Fitting an antibody Fv to an archaeal ACB domain-containing protein

A surface that mixes hydrophobic side chains with charged ones poses a double problem: a binder must cover the greasy patches while finding partners for the polar groups it takes out of water. This site on an archaeal ACB domain-containing protein was such a surface, with aromatic and aliphatic residues set among arginines and lysines. Nothing was measured experimentally; all structures and binding effects were computational predictions.

The target sequence: MTRDSFTDAKQKVEELYKRMDNKTIRKVYAYYKQATEGDISGKRPSALRFRDRVKFDAWSSISGMSKEDAEAAYIELVSNLDLSAEEVSCDTRESEARLE

The starting Fv: VH: EVQLVQSGAEVKKPGSSVKVSCKASGGRFLDYTISWVRQAPGQGLEWMGGIIPLFRETNYAQKFQGRVTITADESTSTAYMELSSLRSEDTAVYYCARDGEEDYEPFFYSWGQGTLVTVSS VL: NFMLTQPHSVSESPGKTVTISCTRSSGSIGEGYAYWYQQRPGSAPTTVIYRNNKRLSGVPDRFSGSIDSSSNSASLTISGLKTEDEADYYCQSYDTSTISAVFGGGTKLTVL

This is the structural model for those sequences.
Amino acid sequence: MTRDSFTDAKQKVEELYKRMDNKTIRKVYAYYKQATEGDISGKRPSALRFRDRVKFDAWSSISGMSKEDAEAAYIELVSNLDLSAEEVSCDTRESEARLE
Amino acid sequence: EVQLVQSGAEVKKPGSSVKVSCKASGGRFLDYTISWVRQAPGQGLEWMGGIIPLFRETNYAQKFQGRVTITADESTSTAYMELSSLRSEDTAVYYCARDGEEDYEPFFYSWGQGTLVTVSS
Amino acid sequence: NFMLTQPHSVSESPGKTVTISCTRSSGSIGEGYAYWYQQRPGSAPTTVIYRNNKRLSGVPDRFSGSIDSSSNSASLTISGLKTEDEADYYCQSYDTSTISAVFGGGTKLTVL
Repeated sequence: MTRDSFTDAKQKVEELYKRMDNKTIRKVYAYYKQATEGDISGKRPSALRFRDRVKFDAWSSISGMSKEDAEAAYIELVSNLDLSAEEVSCDTRESEARLE
Repeated sequence: EVQLVQSGAEVKKPGSSVKVSCKASGGRFLDYTISWVRQAPGQGLEWMGGIIPLFRETNYAQKFQGRVTITADESTSTAYMELSSLRSEDTAVYYCARDGEEDYEPFFYSWGQGTLVTVSS
Repeated sequence: NFMLTQPHSVSESPGKTVTISCTRSSGSIGEGYAYWYQQRPGSAPTTVIYRNNKRLSGVPDRFSGSIDSSSNSASLTISGLKTEDEADYYCQSYDTSTISAVFGGGTKLTVL
């Protein structure tokens, strides 16, 4: 994947964030970390470090995915969210275009 | 340092809802956990719940489950607590608080100034 | 959840030492740790002690915290009492199974 496509997707995440549910946010976070840093290392944080534990669990759920595959998954996930946003924007009362 | 500024006092009738805001300035809003604690007049502190804004993950005290909703708006660096089906015993000062930037321990590091909510008929 | 029990009030003279207790009814105080907050009249609470015995930055070293596993309790000790220490003090611990915060009933400290 090109560096430009990944960078573009990263910038789009900020625009699309408000439309994401928490499940999607976890996926976006996990793919990003896996693509940039590979498999998570270290031990699962204690329960008292709630924020860190949520981050750890999201990232570790895709441990073993290659950096290249994670990058592609990140770009595809963000692209699919962006297409859904465009479909909503294009919907008008005068006409509705059927998606291919 | 990080400051938490809450919305102003409110007077509500039984059966209604209240939504209190907590605006964070300084620091990175998505790096914090925001918690809500209330204090009835002459009484102690009572934890209501909290949110991780980054993931919109919420955790509520069992006593308030079903009546409390905690949300966050990243674009305004503001957390909200909404309490529904208000009763007179919900009269209290409502505080927001956030955890620390280092060590990330879940504790009440910085506190808002408090919001008095009075529930009376 | 569990309960945290504190004395309702304590009093002591300036320059002396006071200890405020906080007893946890079930589960281990060592698992959930102990935290201490100071609240002056009309003000929001401020954090004094976190994770049993660590002072928040800016808290005088005459404040100290400890836990005792055998009595399942925490203690806040204030030495060299000053009139400015007059406040309500709350302990707090976590229920690690639900990630819930539990506060004690509070202790009014009077400095006479």

Binder residues are marked VH or VL, and unmarked ones belong to the target. Numbering is sequential along each chain.

At the start, CDR-H2 lay against the target's helices, VH D99 in CDR-H3 formed a salt bridge with R51, and the VL loops covered A47, L48 and F50. Each candidate was made from, and compared with, the best design so far, called the parent.

Applied to the parent, VH L54F in CDR-H2 was predicted to be binding-neutral. The backbone hydrogen bond to Y17 persisted and the new ring met Y29, but framework VH S75 lost its hydrogen bond to K18. Gain and loss may have cancelled, and the change was not kept.

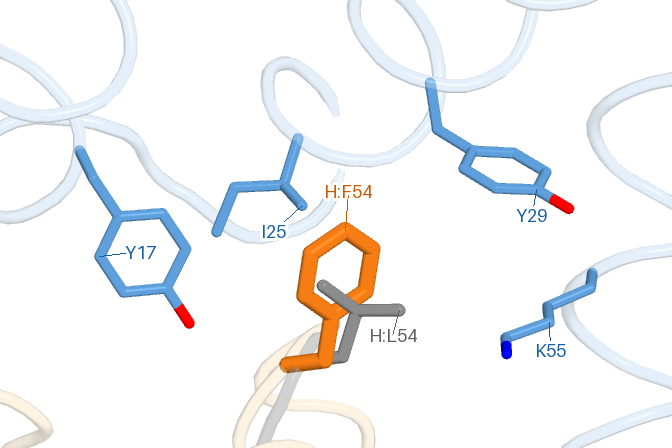
VH L54F is shown with the old side chain in gray, the new in orange, and target Y17, I25, Y29 and K55 in blue. In every panel, a dashed line is a polar contact in that particular model; the description keeps to bonds found in a majority of the models.

Put briefly, the prediction for VH F55V was far worse. The phenylalanine had nestled among I25, R26, Y29, V54 and K55, whereas the valine variant could not be placed reliably. Valine was probably too short to fill this pocket.

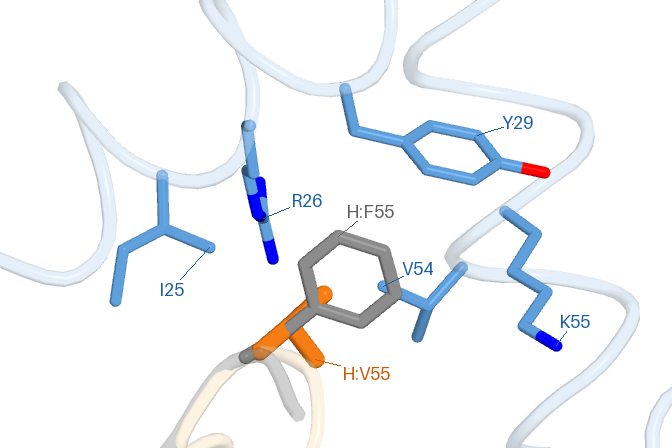
VH F55V is laid onto the parent's pose among target I25, R26, Y29, V54 and K55.

The computed verdict on VH F55P, VH P106Q and VL Y33A was greatly worsened binding. The candidate gave up both the pocket ring and the CDR-L1 tyrosine resting on L48, while VH P106 had made no lasting contact. No trustworthy complex emerged, and the blame could not be divided.

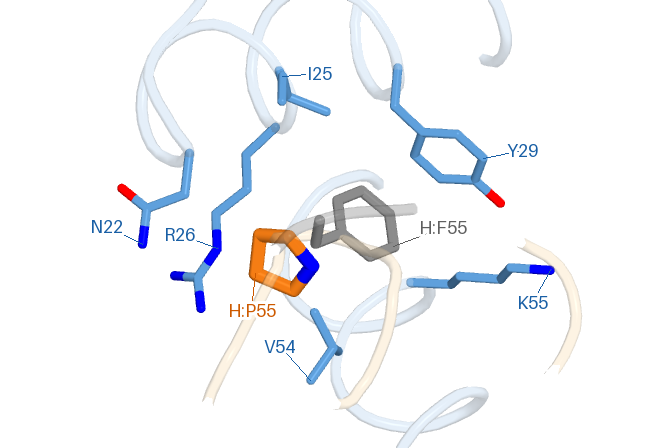
VH F55P is overlaid on the parent's pose near target I25, R26 and Y29.

Against the target, the variant with VH Y32L, L54E and F55Y was modelled as a much poorer binder than the parent. Its placement was uncertain. VH Y32 had only grazed R51, so added polarity at the hydrophobic tip of CDR-H2 was a plausible, unproven cause.

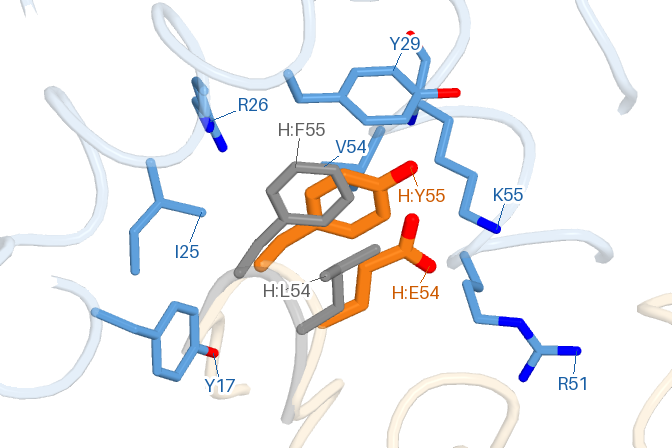
VH F55Y and L54E appear on the parent's pose beside target Y17, I25 and Y29.

Introduced into the parent, VH R56W was predicted to disfavor binding strongly. The arginine had hydrogen-bonded to the backbone of Y17 and M20, and without it no dependable binding mode was found. A rigid indole presumably could not replace flexible guanidinium donors.

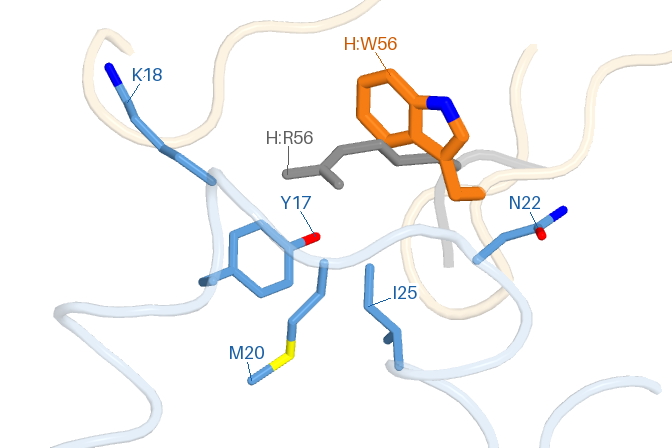
VH R56W is superimposed on the parent's pose by target Y17, K18 and M20.

In short, VH I52Q, L54Y and F55V were together computed to be far worse. Hydrophobic contacts had come from VH I52, against F50, R51 and V54, and from the pocket ring; the new arrangement remained unresolved. The valine, already damaging alone, could have sufficed.

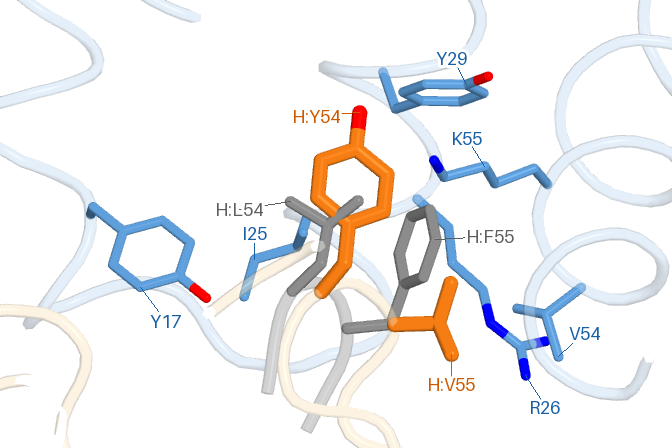
VH F55V and L54Y are set on the parent's pose near target Y17, I25 and Y29.

For VH F55E, the predicted verdict was sharply worsened binding. The ring's packing gave way to no convincing fit. Although R26 and K55 bordered the pocket, burying a carboxylate beside I25 and V54 probably cost more than those charges could repay.

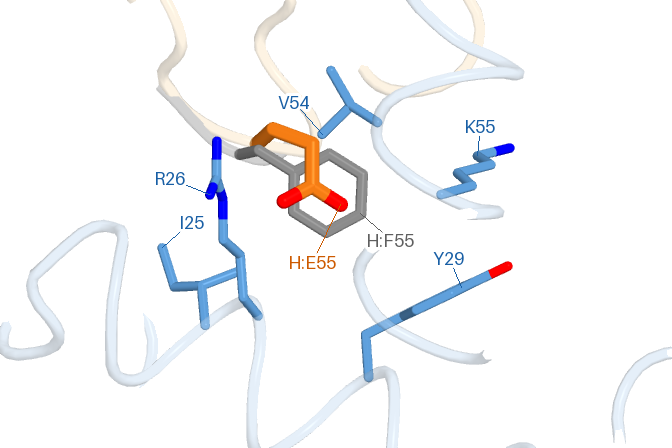
VH F55E is drawn on the parent's pose amid target I25, R26, Y29, V54 and K55.

The candidate carrying VH P53V, E102K and P106Y was predicted to be a better binder, and became the parent. VH V53 kept the proline's backbone hydrogen bond to Y17. In CDR-H3, where neither old residue had engaged steadily, VH K102 brushed R51 and VH Y106 found no stable partner. Elsewhere, VH E57 and the VH F55 backbone gained hydrogen bonds to N22, and VH R56 settled against K18. Removing proline may have let CDR-H2 adjust, but no change was tested alone.

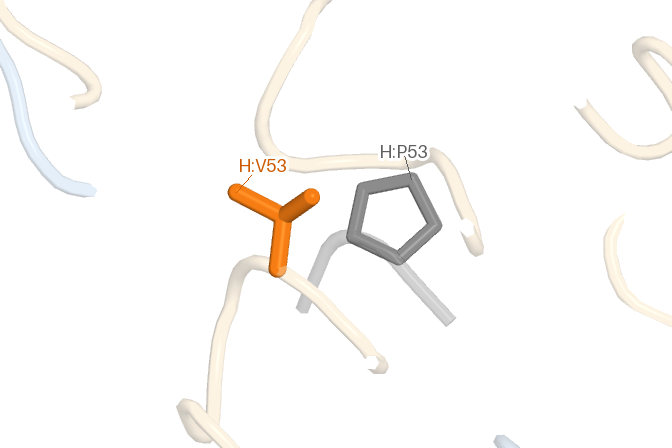
VH P53V is shown with no target residue near enough to draw.

Applied to this parent, VH L54V, VH Y104F and VL G32S strongly disfavored predicted binding. The original residues had, respectively, bonded through the backbone to Y17, leaned on R49 and skimmed L48. The variant had no credible placement, leaving the damage from these modest substitutions unexplained.

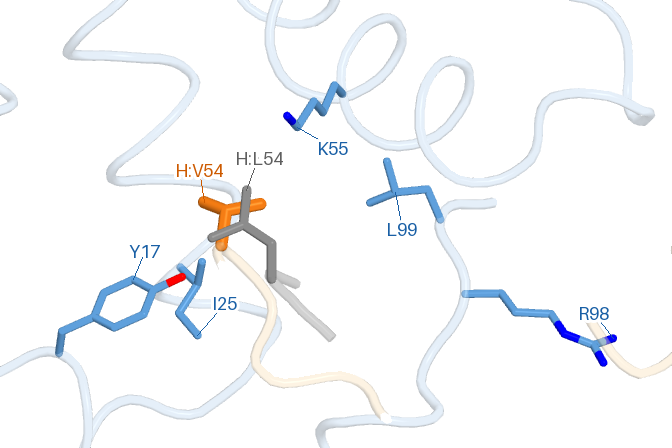
VH L54V appears with target Y17, I25, K55, R98 and L99.

In a word, the prediction for VH L54F on the new parent was better. The backbone bond to Y17 remained, and the ring now lay against I25 and L99, although VH R56, D73 and S75 lost their contacts with K18. Since the same change had earlier been neutral, its value apparently depended on where the surrounding loop presented the ring. This candidate became the parent.

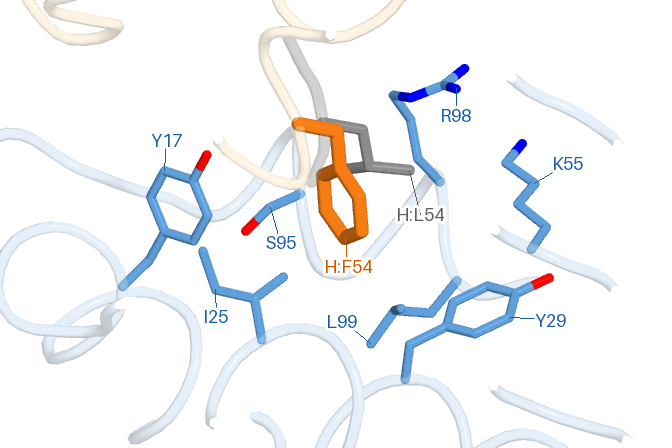
VH L54F is seen beside target Y17, I25, Y29 and L99.

The modelled verdict on VH G50I was steady binding. Unlike glycine, the isoleucine at the base of CDR-H2 reached target F50. VH N59 also met F50 and VH R56 regained K18, but the VH F55 backbone lost its bond to N22. The exchange seemed even, and the parent stayed.

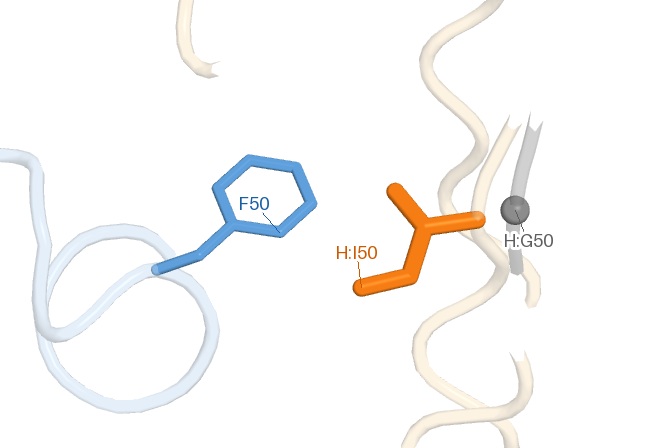
VH G50I is shown next to target F50.

Toward the target, the variant with VH I52V, F55W and Y104W was computed to be a far weaker binder. The Fv shifted. VH V52 left F50 and R51 for a glancing touch on K55, while VH W55 lost Y29 and V54 and moved its backbone bond from N22 to Y17. VH W104 abandoned R51 and D52 for a patch including I40, F56 and W59. Hydrogen bonds from VH V53 and VH E57 also vanished, suggesting that fresh packing could not compensate for unseating CDR-H2.

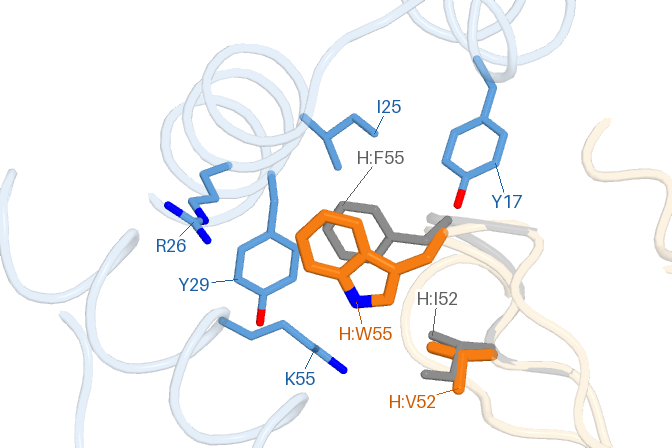
VH F55W and I52V appear near target Y17, I25, R26, Y29 and K55, with the old binder laid onto the new pose.

Made in the parent, VH L30I, R56N and Y104D were expected to disfavor binding heavily. The leucine had touched Y17 and E94, the arginine had gripped the target backbone, and the tyrosine had covered R51 and D52. No reliable structure followed. Asparagine's short reach and an acid near D52 were both possible liabilities.

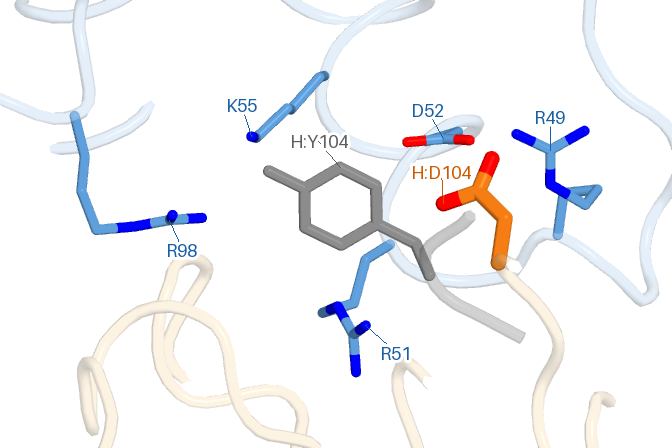
VH Y104D is placed on the parent's pose near target R49, R51 and D52.

Summed up, the prediction for VH F54S, R56I and Y104D was far worse. These changes removed the ring against I25 and L99, the donors to the Y17 and M20 backbone, and the cover over R51 and D52. With the geometry undetermined, their shares could not be separated.

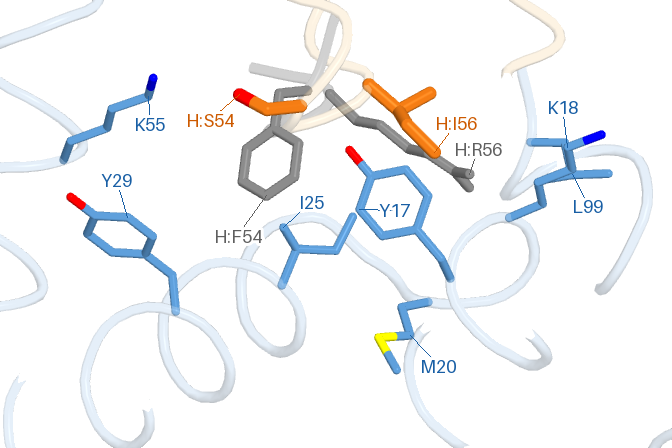
VH R56I and F54S are shown with target Y17, M20, I25 and L99.

The verdict for VH Y106F was essentially unchanged predicted binding. In this parent the tyrosine rested on F50, a contact that phenylalanine did not sustain. VH R56 picked up K18, while VH E105 approached the like-charged D52. The contact with F50 appeared dispensable here, but the change was not adopted.

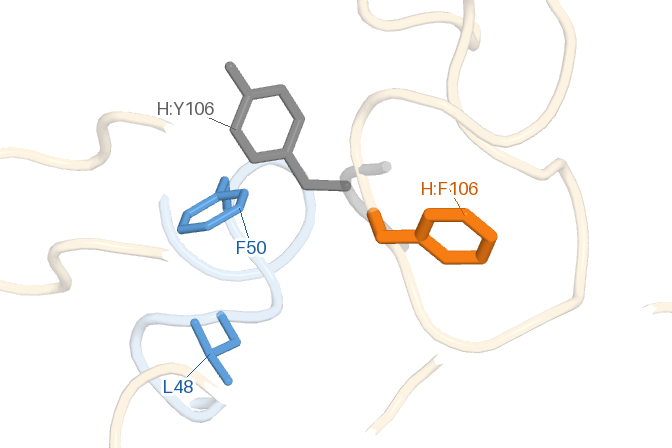
VH Y106F is drawn alongside target L48 and F50.

As a binder of the target, the candidate with VH D31Y, F55E and E57D was predicted to fall far below the parent. It found no well-defined orientation. Previously, the VH D31 backbone had bonded to R51, and VH E57 had paired with R26 and N22. Shortening that acid may have hurt, though glutamate in the phenylalanine's pocket had already been costly alone.

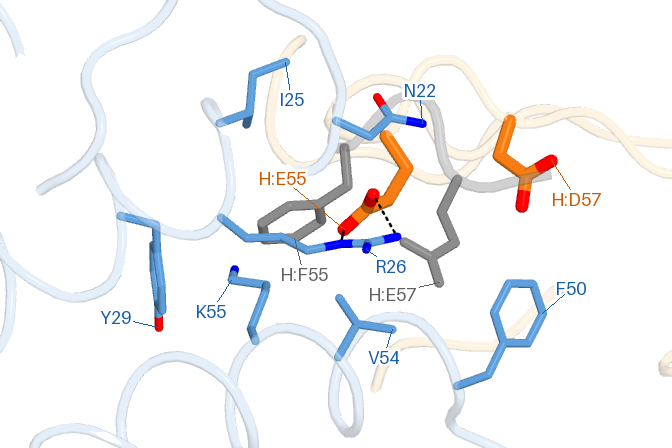
VH F55E and E57D appear among target N22, R26, Y29 and V54.

Applied to the parent, VH F55L was computed to disfavor binding severely. Leucine retained only Y29 and K55 from the pocket, and the Fv moved. VH R28 gained a salt bridge to E14 and VH F54 reached V13 and V28, but VH D31, VH E57 and VL Y33 lost their links to R51, N22 and L48, respectively. Hydrophobicity alone seemed insufficient without the ring's size and flat shape.

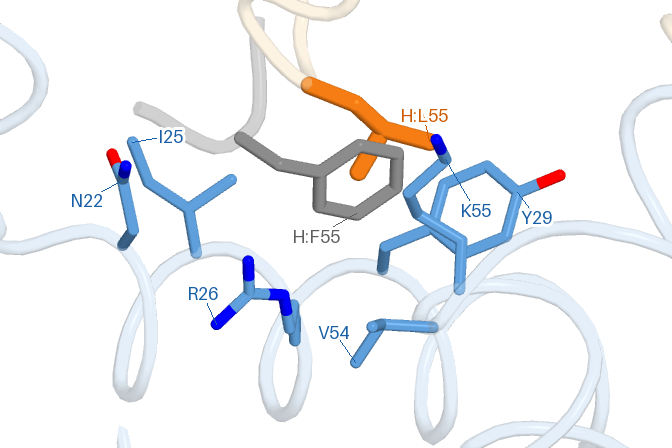
VH F55L is shown amid target N22, I25, R26, Y29, V54 and K55.

In a word, VH Y106L was predicted to be neutral. Leucine let go of F50, while VH Y104 gained contact with R49. The position again looked tolerant, and the parent was retained.

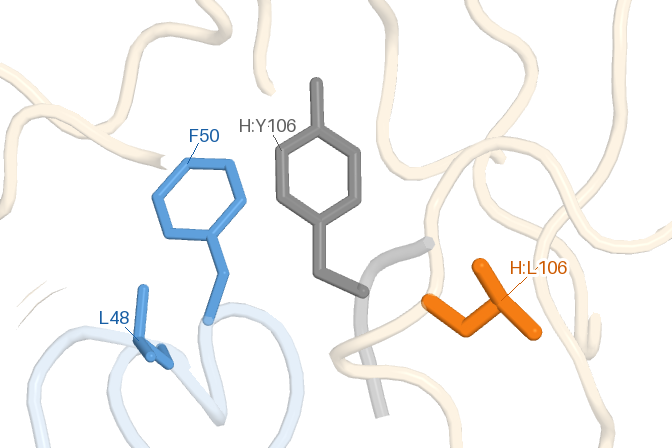
VH Y106L is pictured with target L48 and F50.

The best design overall carried VH P53V, L54F, E102K and P106Y. It was predicted to bind far better than the starting Fv, although its interface was modelled with only moderate confidence.

Its sequence: VH: EVQLVQSGAEVKKPGSSVKVSCKASGGRFLDYTISWVRQAPGQGLEWMGGIIVFFRETNYAQKFQGRVTITADESTSTAYMELSSLRSEDTAVYYCARDGEKDYEYFFYSWGQGTLVTVSS VL: NFMLTQPHSVSESPGKTVTISCTRSSGSIGEGYAYWYQQRPGSAPTTVIYRNNKRLSGVPDRFSGSIDSSSNSASLTISGLKTEDEADYYCQSYDTSTISAVFGGGTKLTVL

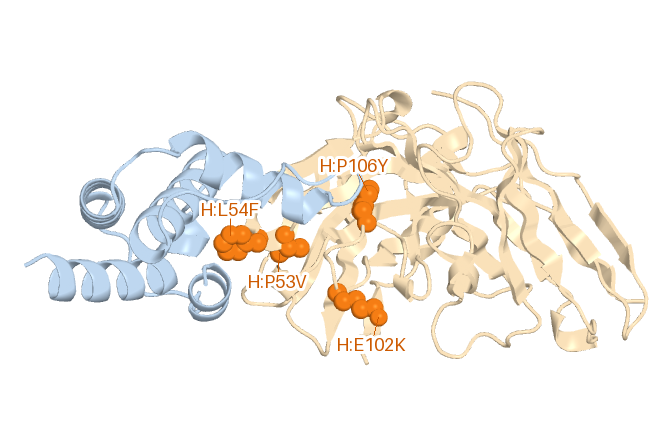
The final complex shows the target in pale blue, the binder in pale orange, and side chains differing from the start as orange spheres.

The predictions favored an interface carried by CDR-H2: phenylalanine at VH 55 in the pocket of I25, R26, Y29, V54 and K55, and arginine at VH 56 against the Y17 and M20 backbone. Phenylalanine at VH 54 helped only after VH P53V, E102K and P106Y had arrived together. Acids at VH 57 and VH 99 paired with R26 and R51, VH Y104 covered R51 and D52, and VL side chains surrounded L48, though none of these was tested singly. VH 50 and VH 106 accepted other hydrophobic residues without benefit. The predictions argued against making VH 55 smaller or charged, and against trading away the long hydrogen-bond donor at VH 56.